Designing a minibinder against an oxetanocin A resistance protein

The target is the oxetanocin A resistance protein from Rhodobacterales.

Target sequence: MIPSLEEDCSRCAALCCLSLAFDRGEDFAFDKPAGTPCPNLRGHACGIHDRLRPEGFAGCVRYSCGGAGQRVVQEIFAGQSWRDDPALVAPMMEAFRGMRAVQDCLALLSAAAGLPLEHRDRETLDQLTATLMPEALDFDAVRFFPGSDREAEIGSFVKSLRRYVRR

Starting binder: QSARELAEQEREEIIEEIRRFLELLAENGGLPSTSPEGFRELAPLAAFIFPELGDEAEIEAIVSAQIEAFRRRRQ

In silico complex, binder last:
Amino acid sequence: MIPSLEEDCSRCAALCCLSLAFDRGEDFAFDKPAGTPCPNLRGHACGIHDRLRPEGFAGCVRYSCGGAGQRVVQEIFAGQSWRDDPALVAPMMEAFRGMRAVQDCLALLSAAAGLPLEHRDRETLDQLTATLMPEALDFDAVRFFPGSDREAEIGSFVKSLRRYVRR
Amino acid sequence: QSARELAEQEREEIIEEIRRFLELLAENGGLPSTSPEGFRELAPLAAFIFPELGDEAEIEAIVSAQIEAFRRRRQ
């Protein structure tokens, strides 16, 4: 089953609100270092979600994890949260960074599937997509995915598909 | 021969490539919703395949304009 590319924050542990650094300005009303939970959090939900833009958090309105948050929590950490076990802050942030890169690749492959792919390219797309499925990824595979040969392979494959639009 | 004119010519060529990309998707049933949400699905691919434009906001504007043109053609 192909993971969703849309965030589902009801199945996440507010990993973006933990992981993102804020620089005070047009996008965020205050400075926040990465790894420090946002003061606006109430449990695992943003307490000002319905008022983000007028409260000075346009950056949060535009941000999407691409579904990485729920994948980390549900697939890698079995529903656990750093709020219940502070030792999980560092590993959950590491997995979130890696899963962001995984979901970026999945989004590229998903969009590329809409091209009129020849049989060999369709096979390659399906094979690469399979390597990003929940059953193919454990904690190490996710945290080491950024900069991996697999990430580069997916990028090169997707770039090669430009030939379909240059005909 | 001005550098500005050459850059504008290259930009127009890339815009035409994006148009053909969207046409391929539409012809093969792969064009998602022509709403702003559908744009979100295409913009990362377009930015990745057409890096010459360099700016995500510029790519978003180009992709949105081409999607809107597709809506008008289908009516």

The structures here are computed, and every effect described comes from a predicted interface rather than a measurement.

What happens when the starting binder, our first baseline, takes F21Y, L45Y and F50I together? Predicted binding is much weaker. In the baseline, Phe21 on helix 1 packs against the target's Leu115 and Val165, Leu45 on helix 2 against its Ala111 and Ala112, and the loop residue Phe50 against its Arg162 and Val165. The mutant has no reliable placement. Tyrosine's bulk and hydroxyl may suit these nonpolar spots poorly, but no single edit can be blamed.

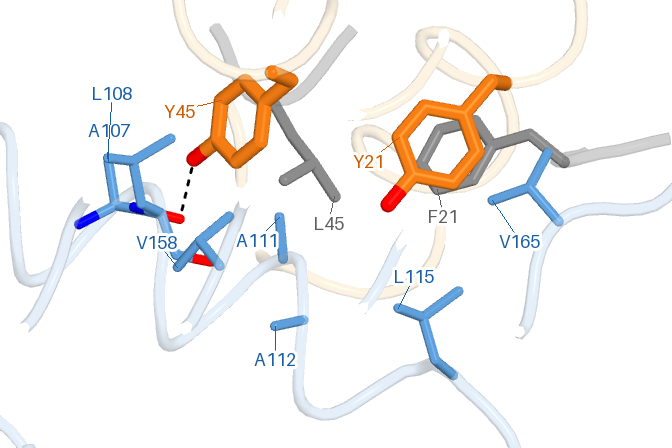
L45Y and F21Y near the target's Ala111, Ala112, Leu115 and Val165, with old side chains gray, new ones orange and target residues blue. Here and below, any dashes link polar atoms that lie close in one sampled model; the text counts only contacts that most of the models share.

How does E52I fare in the binder's loop after helix 2? Predicted binding weakens. Glu52 forms a salt bridge with the target's Arg162, which uncharged isoleucine cannot do. Losing that pairing may explain why the mutant's position on the target becomes uncertain.

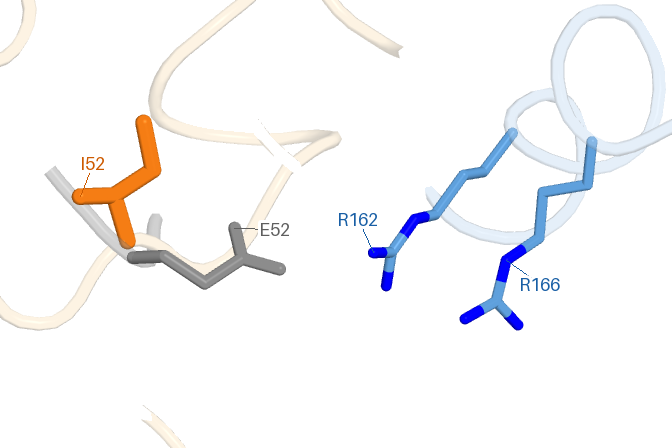
E52I beside the target's Arg162 and Arg166.

What does L24W do on helix 1? It makes predicted binding far weaker. Leu24 rests against the target's Pro116, Tyr164 and Val165, whereas the tryptophan mutant finds no clear pose. Both side chains are hydrophobic, so size or shape is the likelier problem.

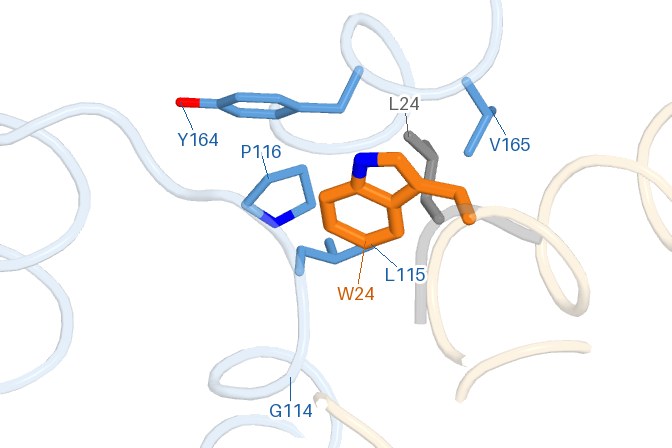
L24W, overlaid on the baseline pose, near the target's Pro116, Tyr164 and Val165.

And the combination of E17L, L45H and E52D? Predicted binding falls sharply. On helix 1, Glu17 normally forms salt bridges with the target's Arg162 and Arg166. This mutant removes that charge, puts polar histidine where Leu45 meets the target's alanines, and shortens the acid at 52. Any of these could contribute, and there is no dependable pose to inspect.

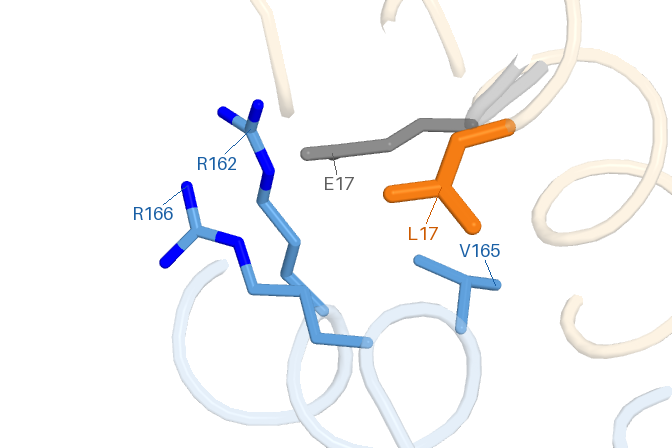
E17L, overlaid on the baseline pose, with the target's Arg162, Val165 and Arg166.

What comes of I49R on helix 2? The mutant's predicted binding is far weaker, and its placement is unresolved. Ile49 packs against the target's Arg162 and hydrogen bonds to it through the binder's backbone. Arginine keeps those backbone atoms, but probably brings an unwelcome positive charge close to the target's own.

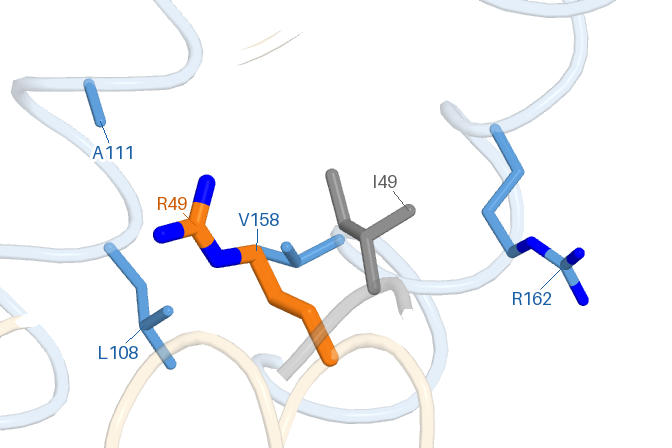
I49R among the target's Leu108, Ala111, Val158 and Arg162.

How does L24F compare with the baseline? Predicted binding is much weaker, and Leu24's packing around the target's Pro116 and Val165 gives way to an uncertain pose. Taken with the tryptophan result, this suggests that the site fits a branched aliphatic side chain better than a rigid ring.

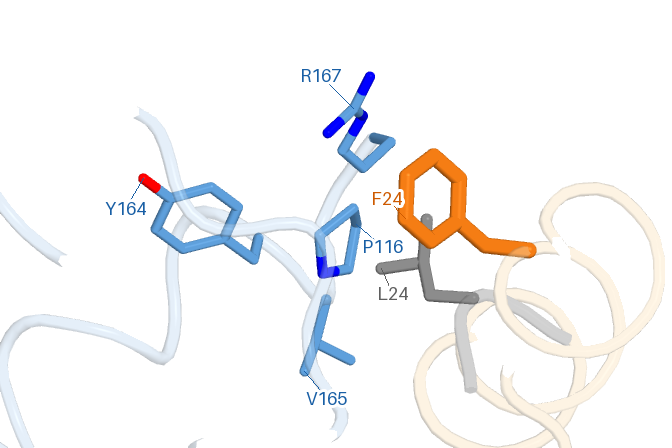
L24F near the target's Pro116, Tyr164, Val165 and Arg167.

What if R20I, F48Y and E52R arrive together? Predicted binding drops steeply. The binder's Arg20 only grazes the target's Val165, but Phe48 on helix 2 nestles among its Leu108, Gly155, Val158 and Lys159. Tyrosine adds a hydroxyl to that largely nonpolar contact, while Arg52 reverses the charge that paired with Arg162. Either is a plausible cause, though the edits cannot be separated and the mutant has no settled pose.

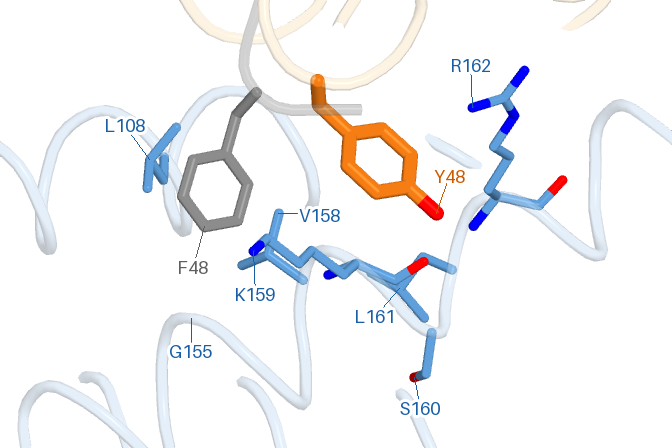
F48Y, overlaid on the baseline pose, with the target's Leu108, Gly155, Val158 and Lys159.

Where do E17S, I49T and E52Q take the design? To much weaker predicted binding. All three binder positions contact the target's Arg162 in the baseline. The edits neutralize both acids and make the side chain at 49 smaller and more polar. The mutant cannot be placed reliably, perhaps because so little remains to hold that arginine.

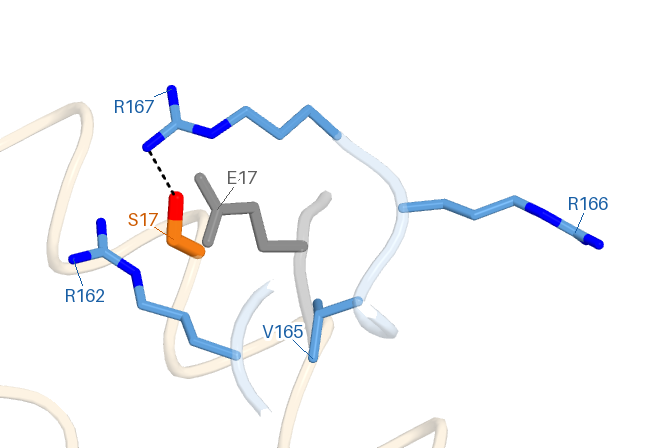
E17S near the target's Arg162, Val165, Arg166 and Arg167.

What is the effect of E52Y alone? Predicted binding weakens greatly. Tyrosine can in principle stack against arginine, but no convincing pose emerges to replace the salt bridge with the target's Arg162. As with isoleucine, the missing negative charge is a likely reason.

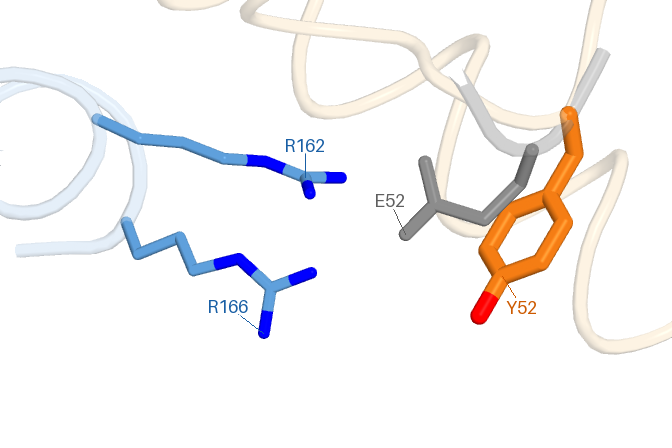
E52Y beside the target's Arg162 and Arg166.

How about L25I on helix 1? Predicted binding is much stronger, and this mutant becomes the baseline. Ile25 packs against the target's Gly114 and Leu115, just as leucine does. The difference appears a helical turn away, where the binder's Asn28 gains hydrogen bonds to the backbone of those same residues. Isoleucine branches closer to the main chain, which may let the helix settle so that Asn28 reaches the target loop's exposed peptide groups.

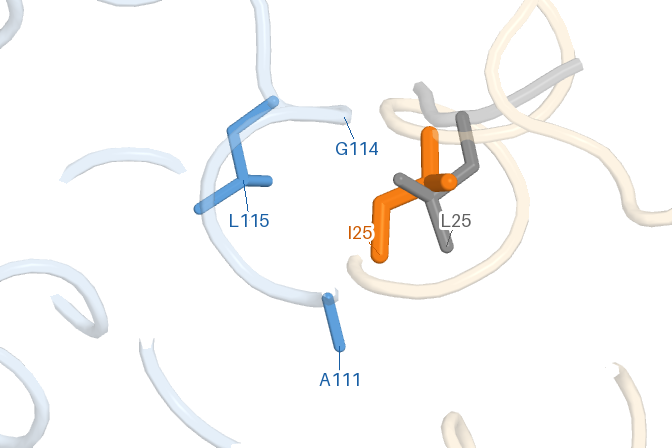
L25I with the target's Ala111, Gly114 and Leu115.

What do E17L, F21Q and L24N do to this baseline? They leave predicted binding far weaker, with no trustworthy pose. The binder's Glu17, Phe21 and Leu24 all pack against the target's Val165, and Glu17 also pairs with its Arg162 and Arg166. The edits put a nonpolar residue by the arginines and polar amides on the hydrophobic patch. That mismatch is a likely explanation, though each edit's share is unknown.

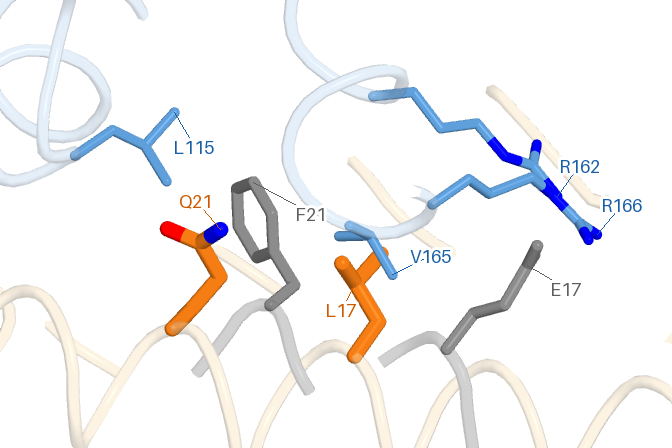
E17L and F21Q, overlaid on the baseline pose, near the target's Leu115, Arg162, Val165 and Arg166.

What does E41A change on helix 2? Predicted binding stays about the same, and the baseline stands. Glu41 only brushes the target's Leu5 and Ala111, and alanine keeps a faint contact with Ala111. The acid seems to add little in this setting.

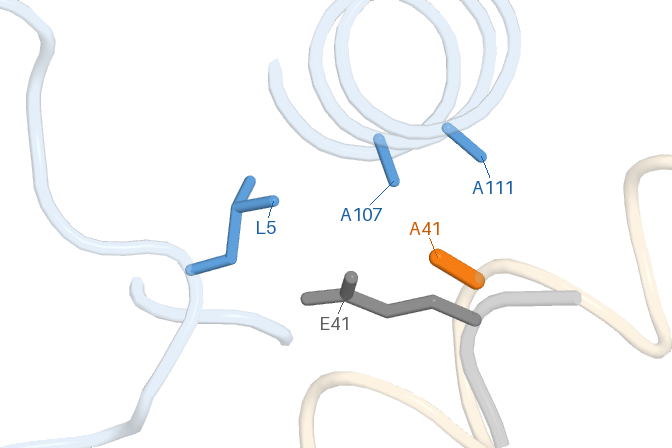
E41A near the target's Leu5, Ala107 and Ala111.

How do E12Q, F21M and A61R perform as a set? Predicted binding is stronger, so all three are carried forward in a new baseline. Binder positions 12 on helix 1 and 61 on helix 3 have no lasting target contact before or after. Met21, flexible and still hydrophobic, keeps phenylalanine's contact with the target's Val165 but loses Leu115. The binder's Leu42 now packs against Ala111, while Glu17 loses its salt bridge with Arg166 and Leu24 its contact with Tyr164. The interface may have shifted into a better fit, but no one edit can take the credit.

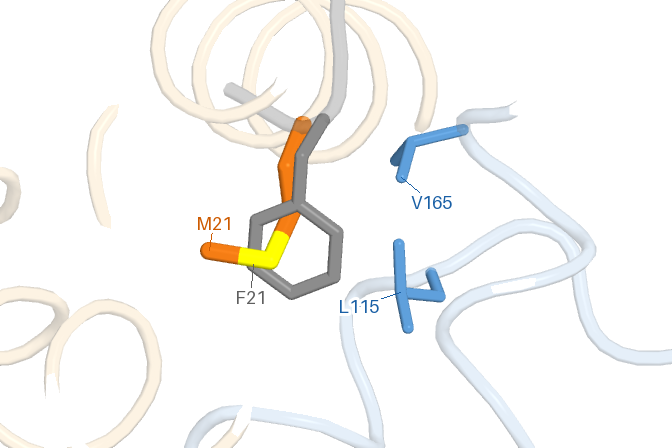
F21M beside the target's Leu115 and Val165.

What happens with E52D by itself? Predicted binding is weaker. Asp52 keeps the negative charge but has no steady target contact, so the salt bridge with Arg162 disappears. The binder's Glu17 picks up packing against the target's Val165, apparently too little to compensate. Aspartate is one carbon shorter than glutamate, which suggests that reach matters as well as charge.

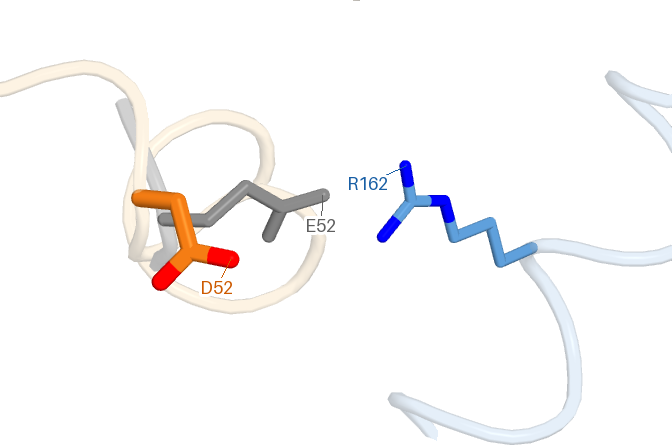
E52D beside the target's Arg162.

What about T34V, in the binder's loop between helices 1 and 2? It weakens predicted binding. Neither threonine nor valine makes sustained contact with the target, so the contacts do not explain the result. The lost hydroxyl might help shape the loop, but that is a guess.

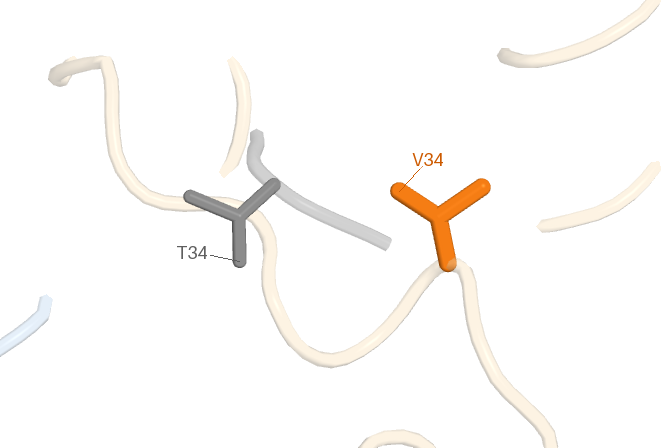
T34V, with the baseline binder overlaid on the mutant's pose and no target residue close enough to draw.

How does E41A behave on the current baseline? This time predicted binding is weaker. Position 41 barely reaches the target's Ala111 with either side chain, but the neighboring Leu42 loses its packing there. That contact is absent from the baseline on which E41A is neutral, which may explain why the same edit now has a cost.

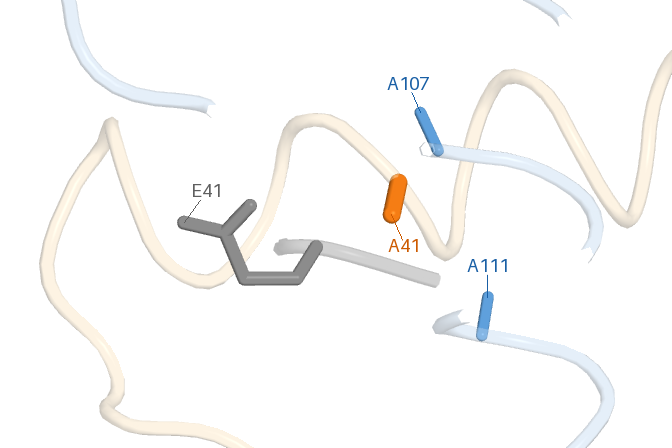
E41A near the target's Ala107 and Ala111.

The best design overall carries E12Q, F21M, L25I and A61R. Its predicted binding is much stronger than the starting binder's, and its interface is modelled with confidence.

Final binder: QSARELAEQERQEIIEEIRRMLELIAENGGLPSTSPEGFRELAPLAAFIFPELGDEAEIERIVSAQIEAFRRRRQ

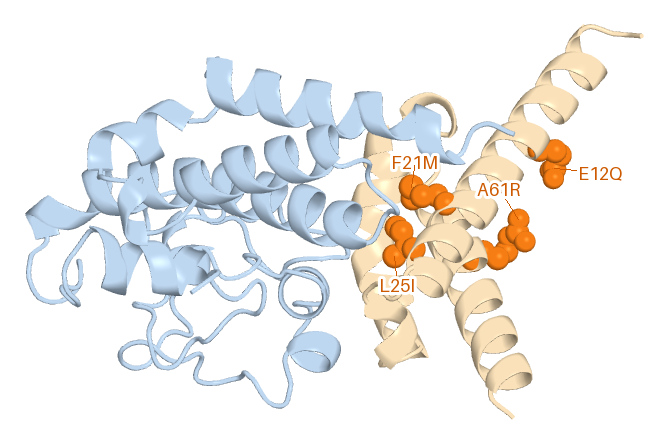
The whole final complex, with the target pale blue, the binder pale orange and the side chains that differ from the start as orange spheres.

So what does this target want from a binder? The predictions favor glutamates at binder positions 17 and 52 to pair with the target's Arg162, with hydrophobic Ile49 and Phe50 packed against that arginine. The evidence is clearest at 52, where both uncharged replacements and a shorter acid weaken predicted binding. Along helix 1, the favored arrangement has Met21 and Leu24 covering the target's Val165, Ile25 against its Gly114 and Leu115, and Asn28 hydrogen bonding to the backbone there. The binder's Arg20 adds a hydrogen bond to the backbone of the target's Arg167.

On helix 2, the best design keeps nonpolar Leu42 and Leu45 against the target's Ala111, and Phe48 against its Leu108, Gly155, Val158 and Lys159. Positions 45 and 48 are varied only in combination, and 42 not at all, so their preferences are less certain. The predictions argue against aromatic rings at 24, arginine at 49, and removing or shortening the acid at 52. They also favor keeping Thr34 and Glu41 in this design, even though these residues have little or no contact with the target.